# Minibinder mutations against ribosomal RNA large subunit methyltransferase H

The target was bacterial ribosomal RNA large subunit methyltransferase H.

Target sequence: MTIKFLCVGKITESYLQEAIEDYLKRLRHYTSIEYREIKAEKRKKTENDLQIRQREYERLCQAITPQELVIALDEHGTAYSSLEFSQLLAQYQRRGEVKTVTFVIGGATGFAEEFLRKARAIVSLSCMTFPHQLCRLILVEQVYRAYTILAGEPYHKM

Starting binder sequence: DDDDDDDDDDLFIEIYRLFLEIMGRLSRNFGYYDRDPDRRADDIYRRWLAADRDDRAARSALFRALIRLFLDVFFEYNYYADARRRS

All structures and outcomes here came from computational prediction rather than measurement, and real binding may differ.

## L71->F + D72->S + F75->Y

The first candidate changed the binder's third helix. L71 had rested against target I138 and E141, D72 had formed a salt bridge with target R145, and F75 had lain against target E141, Q142 and R145.

The calculation showed no clear preference, so the starting design remained the parent sequence. F71 additionally reached target Y23 and L137, Y75 met target S82, R145 and H156, and S72 had no stable partner. Broader aromatic contact may have offset the missing salt bridge.

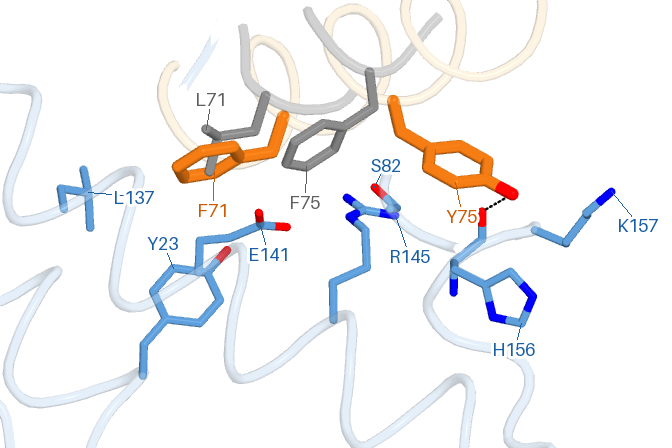
Binder L71->F and F75->Y near target Y23, L137 and R145, with old side chains gray, new ones orange and target residues blue. These views use one predicted model apiece and draw its polar contacts as dashes; the text goes by what most predictions agree on, which may be fewer bonds.

## R68->Y

Binder R68, in helix 3, had leaned on target Y155 while sitting near the like charge of target R26.

The prediction was essentially unchanged, and the parent sequence stayed. Y68 hydrogen-bonded to target D22 and met target Y23. Elsewhere, binder I67 and D82 gained contacts, but the D72 salt bridge disappeared. Relief from repulsion may have been balanced by that loss.

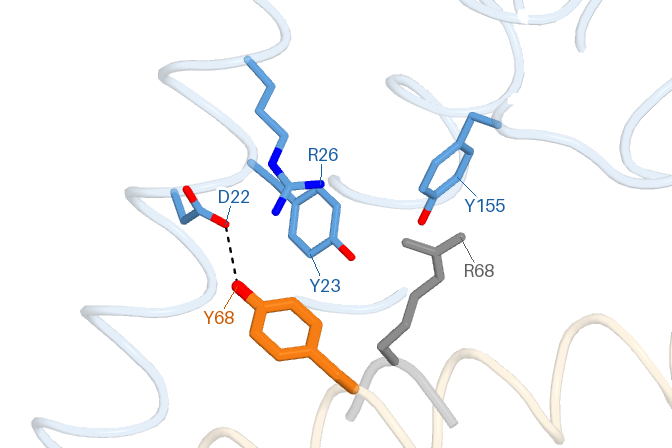
Binder R68->Y with target D22, Y23, R26 and Y155.

## I22->M + R64->A + F70->L

In binder helix 1, I22 had touched target M128. In helix 3, R64 had grazed target E18 and A19, while F70 had nestled among target F130, L134 and I138.

Neither a gain nor a loss was predicted, and the mutations were dropped. M22 reached both target M128 and F130, A64 had no lasting contact, and L70 only brushed target L134. Binder F74 picked up target L125 and Q142, so neighboring side chains may have compensated for the smaller leucine.

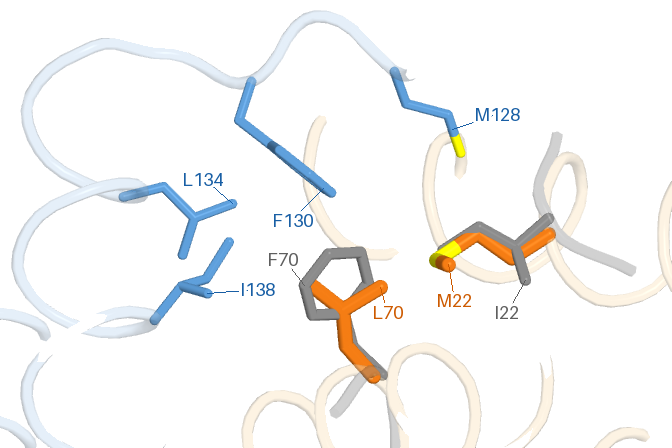
Binder F70->L and I22->M with target M128, F130, L134 and I138.

## F74->V

Binder F74, one turn beyond F70, had pressed against target S126, F130 and I138.

This candidate brought a predicted gain and became the parent sequence. V74 kept only the contact with target F130, but binder R68 and N78 gained hydrogen bonds to the backbone of target Y155 and L125, respectively. The smaller side chain probably let helix 3 settle where those polar groups could reach the target.

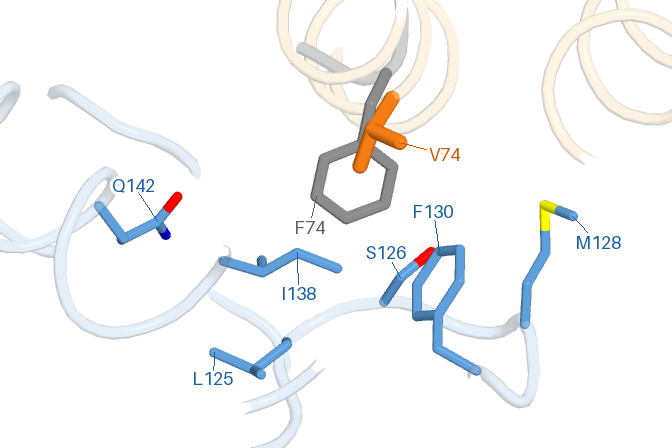
Binder F74->V with target L125, S126, F130 and I138.

## E14->P

Binder E14, within helix 1, had rested on target P131.

The calculation disfavored proline, and it was discarded. P14 made no consistent target contact. Proline also lacks the backbone NH needed for helical hydrogen bonding, so it may have distorted the helix.

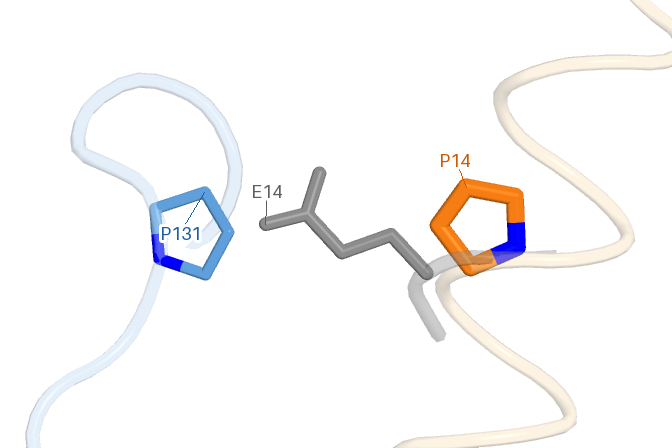
Binder E14->P beside target P131.

## D8->L + R56->P + N78->I

Binder D8, in helix 1, had touched target Y15 near the like charge of target E13. In helix 3, R56 had lain against target Y15, hydrogen-bonded to target S14 and formed a salt bridge with target E18. Binder N78 had hydrogen-bonded to target S126 and the L125 backbone.

A large predicted loss followed, leaving the parent sequence in place. L8 still met target Y15, but P56 and I78 made only glancing contacts. Binder W48, S60 and R64 also lost interactions. Removing polar anchors at both ends of helix 3 while introducing a proline was a plausible cause, though the individual effects were not separated.

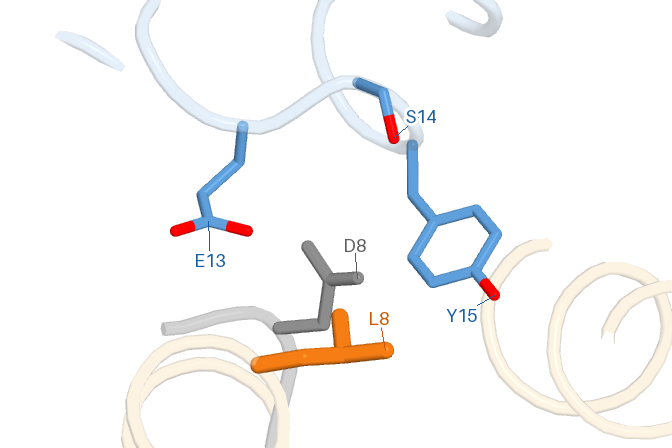
Binder D8->L with target E13, S14 and Y15.

## D7->Q + F63->L + R64->F

Binder D7 had sat near the like charge of target E13, and binder F63 had leaned on target Y15. Binder R64 had touched target A19 and formed a salt bridge with target D22, close to the positive target R26.

The combination was disfavored by the calculation and set aside. Q7 skimmed target E13, L63 kept target Y15, and F64 spread over target Y15, E18 and A19. Binder R56 lost its contact with target Y15, and S60 its hydrogen bond to target E18. The added nonpolar surface apparently did not repay the polar interactions lost on this acidic stretch.

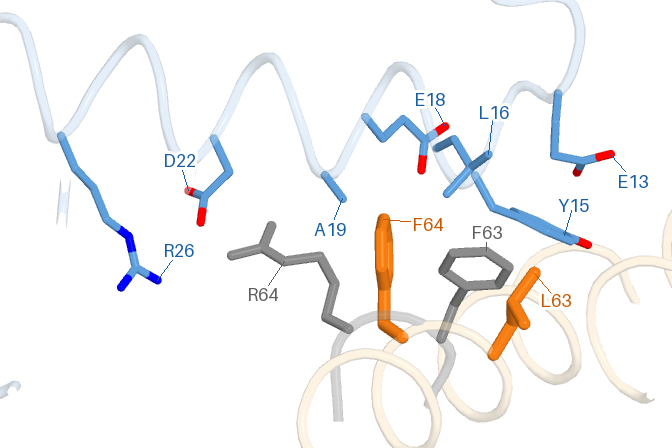
Binder R64->F and F63->L with target Y15, E18, A19 and D22.

## N78->I

This candidate changed only binder N78, the hydrogen-bonding partner of target S126 and the L125 backbone.

The result was a predicted loss, and asparagine was retained. I78 loosely brushed target Y80, S81, L125, S126 and Q142. Binder E21 gained contact with target M128, but R68 lost its backbone hydrogen bond to target Y155. Isoleucine's side chain cannot hydrogen-bond, which likely mattered at this loop. The loss was smaller than with D8->L + R56->P + N78->I, suggesting that those other mutations had added to the damage.

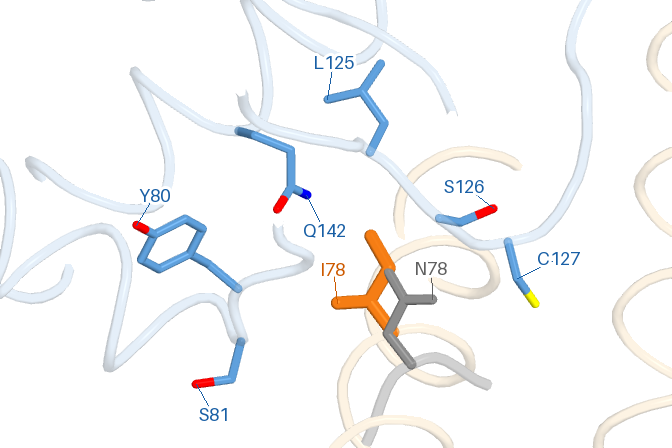
Binder N78->I with target Y80, L125, S126 and Q142.

## R59->Q + R68->H + F75->L

Along binder helix 3, R59 had touched target Y15 and F75 had covered target R145. Binder R68 had lain against target Y155 and hydrogen-bonded to its backbone, near the like charge of target R145.

The calculation favored the parent sequence, which was kept. Q59 added a hydrogen bond to target Y15, H68 touched target Y155 without the backbone bond, and L75 met target Q142 and R145. Binder S60 lost its bond to target E18. The missing hydrogen bonds, or the removal of a ring beside the target arginine, could have been responsible.

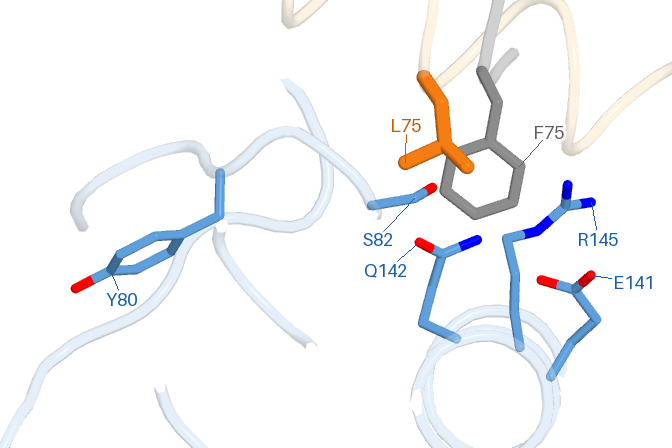
Binder F75->L with target S82, Q142 and R145.

## F75->Y

Here the ring of binder F75, which had rested on target R145, received a hydroxyl group.

The candidate came out about level in the calculation and was not adopted. Y75 kept target R145, reached target S82 and H156, and hydrogen-bonded to the latter. Tyrosine seemed to fit, but its extra contacts brought no evident advantage.

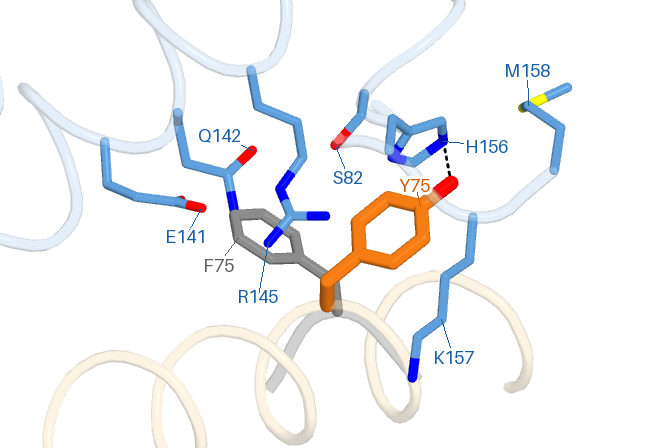
Binder F75->Y with target S82, R145 and H156.

## L18->R + R68->A + F70->W

Binder L18, in helix 1, had touched target P131. Binder R68 had held the backbone of target Y155, and F70 had sat among target F130, L134 and I138.

These mutations produced a predicted loss and went no further. R18 kept target P131 and hydrogen-bonded to the target T129 backbone, W70 retained the phenylalanine's partners, and A68 only grazed target Y23 and Y155. The binder's R64 salt bridge and N78 backbone bond vanished. A bulkier ring or the shortened residue 68 may have shifted helix 3.

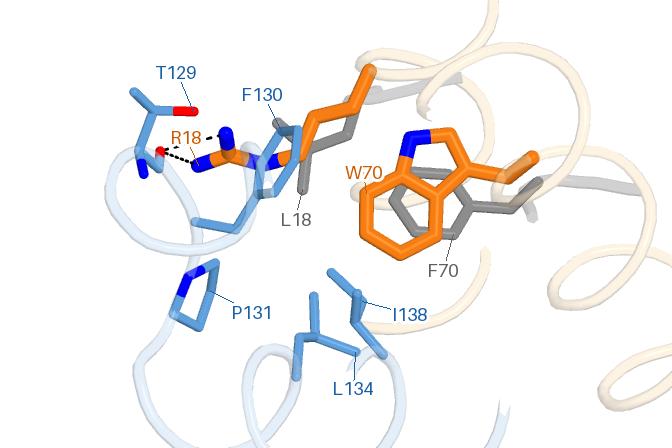
Binder F70->W and L18->R with target T129, F130, P131, L134 and I138.

## E21->R

Binder E21, in helix 1, had made only faint contact with target M128.

Reversing its charge left the prediction much the same, and the parent sequence stood. R21 lay more fully against target M128, presumably through its long aliphatic stem, but this appeared to matter little.

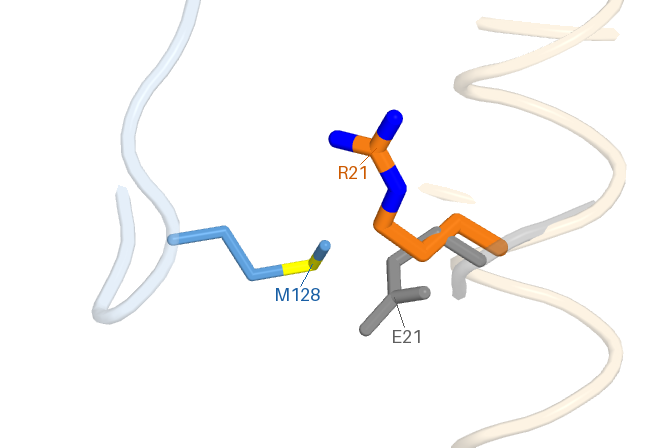
Binder E21->R beside target M128.

## S60->K + F75->Y + D82->A

In binder helix 3, S60 had touched target Y15 and hydrogen-bonded to target E18, F75 had covered target R145, and D82 had sat near the like charge of target E84.

The calculation favored this candidate, making it the new parent sequence. K60 kept target Y15 and formed a salt bridge with target E18, while binder R56 gave up both interactions. Y75 met target S82 and R145, and A82 skimmed target S81 and E84. Binder E21 and R25 gained contacts with target M128 and C127, respectively, and R85 bonded to the target A79 backbone. Since F75->Y alone had been neutral, better charge matching at binder positions 60 and 82 was a likely contributor.

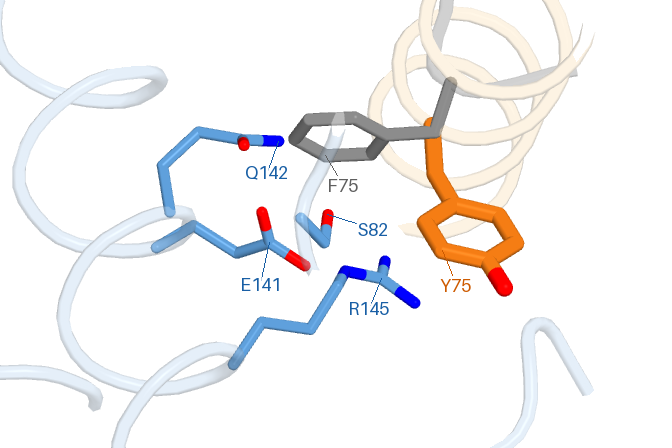
Binder F75->Y with target S82, E141, Q142 and R145.

## L11->W + Y75->M + N78->V

Binder L11, in helix 1, had rested against target E13 and L16. Binder Y75 had met target S82 and R145, and N78 had bonded to the target L125 backbone.

A loss was predicted, so the mutations were not carried forward. W11 additionally reached target P131 and Q133, M75 added target Q142, and V78 touched target S126 without a hydrogen bond. Binder E14, R25 and I67 each lost contact with a target residue. The result fitted the earlier cost of a nonpolar residue 78, although the other mutations may have contributed.

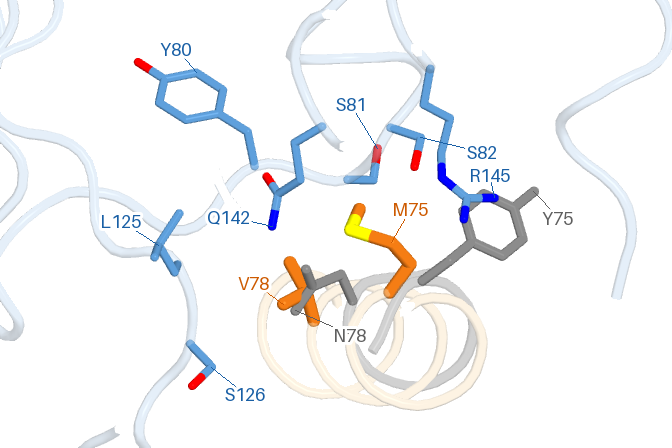
Binder Y75->M and N78->V with target S82, L125, S126 and R145.

## I67->L

Binder I67, midway along helix 3, had lain between target A19 and L137.

The predicted effect was neutral, and isoleucine stayed. L67 kept target L137 and exchanged target A19 for L16. This nonpolar patch seemed to accept either branching pattern.

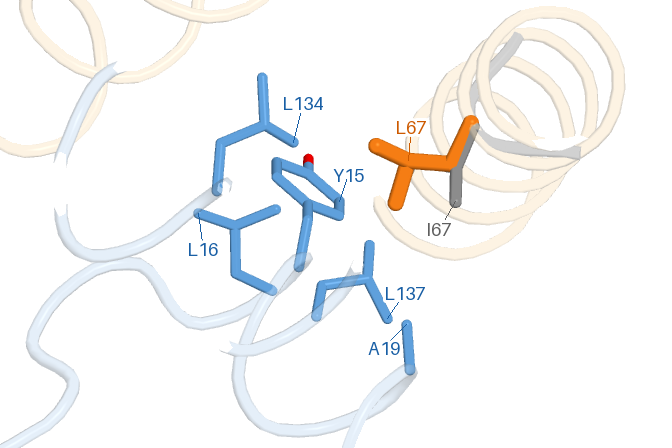
Binder I67->L with target L16, A19 and L137.

## E14->M + F70->Y + L71->Y

Binder E14 had touched target P131. Binder F70 had contacted target F130, L134 and I138, and its neighbor L71 had met target Y23, L137, I138 and E141.

The calculation strongly disfavored this candidate, and the parent sequence was retained. The binder could not be placed reliably on the target, so no new contacts could be assigned. Adjacent tyrosines may have crowded the hydrophobic center or buried unpaired hydroxyls, but that remained conjecture.

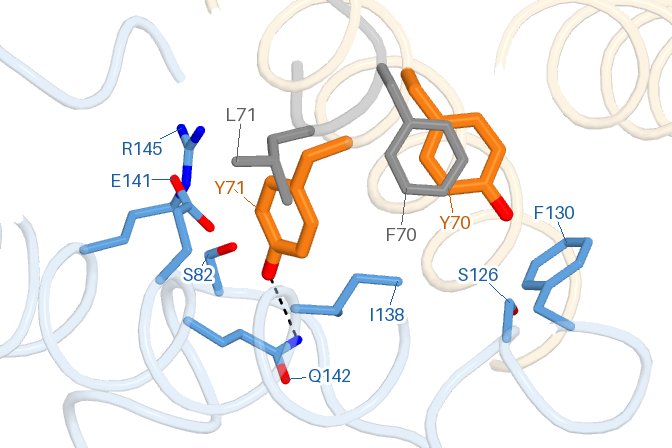
Binder L71->Y and F70->Y with target F130, I138, E141 and R145.

## D7->R + E21->R + Y79->E

Binder D7 had grazed target E13, binder E21 had rested on target M128, and binder Y79, late in helix 3, had brushed target S81.

Together they gave a predicted gain, and the candidate became the parent sequence. R7 still only grazed target E13, and R21 kept target M128. E79 settled against target S81 and hydrogen-bonded to the target S82 backbone, while binder E14 lost target P131. The new backbone bond and a positive charge near target E13 were plausible contributors. E21->R alone had been neutral on an earlier parent sequence.

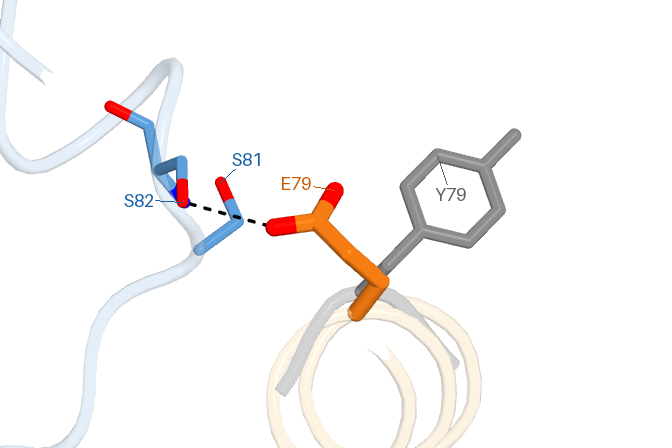
Binder Y79->E with target S81 and S82.

## A81->E

Binder A81, near the end of helix 3, had made no persistent target contact.

The calculation barely distinguished this candidate from the parent sequence, and alanine was kept. E81 reached target C127, but this peripheral contact, with no charge pairing, apparently added little.

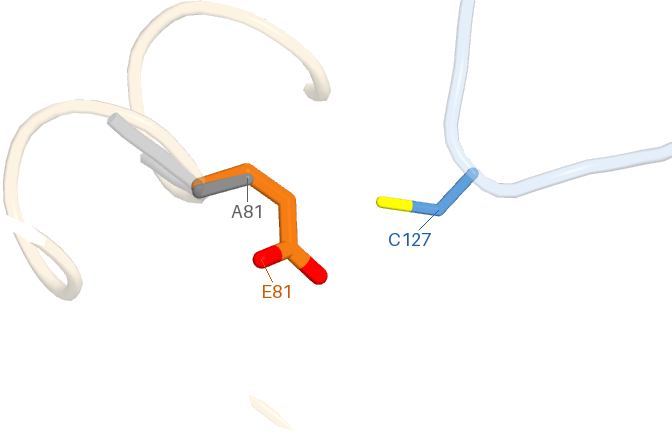
Binder A81->E beside target C127.

## The final design and the target's preferences

The best design carried D7->R + E21->R + S60->K + F74->V + F75->Y + Y79->E + D82->A. It showed a large predicted gain over the start, and its interface was modelled with confidence.

Final binder sequence: DDDDDDRDDDLFIEIYRLFLRIMGRLSRNFGYYDRDPDRRADDIYRRWLAADRDDRAARKALFRALIRLFLDVVYEYNEYAAARRRS

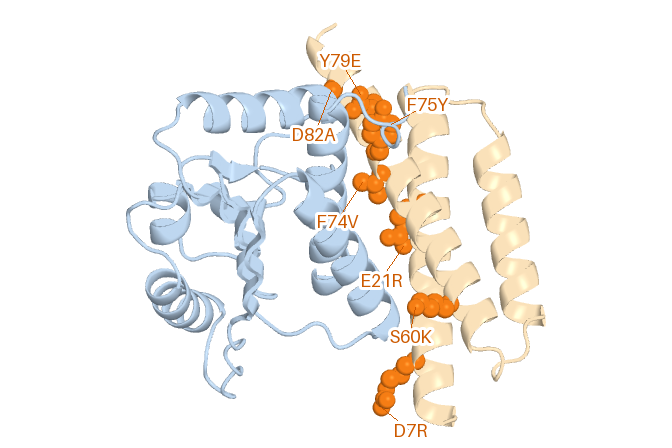
The final complex, with the target pale blue, the binder pale orange and side chains that differ from the start as orange spheres.

The predictions favored a hydrophobic center, with binder I15, L18, I22, F70 and L71 covering target M128, F130, L134, L137 and I138. Position 74 did better with valine than phenylalanine, the only gain isolated to one mutation. Position 67 accepted isoleucine or leucine. Binder D8, K60 and F63 surrounded target Y15, while position 75 accepted phenylalanine or tyrosine against target R145, which also paired with binder D72.

Around that center, the calculation favored side chains able to hydrogen-bond to the target's loop backbone, above all binder N78 at target L125. Binder E79 and R85 played similar roles at target S82 and A79. Lysine at binder position 60 and removal of the acids at 7 and 82 suited the target's nearby glutamates, though these mutations were favored only in combinations.

The predictions argued against proline in the binder's contact helices and a nonpolar residue at 78. Tryptophan or tyrosine at 70, and nonaromatic residues at 75, appeared only in disfavored combinations and warranted caution. Extra contacts alone often brought no predicted gain, and most predicted losses coincided with the loss of a hydrogen bond or salt bridge.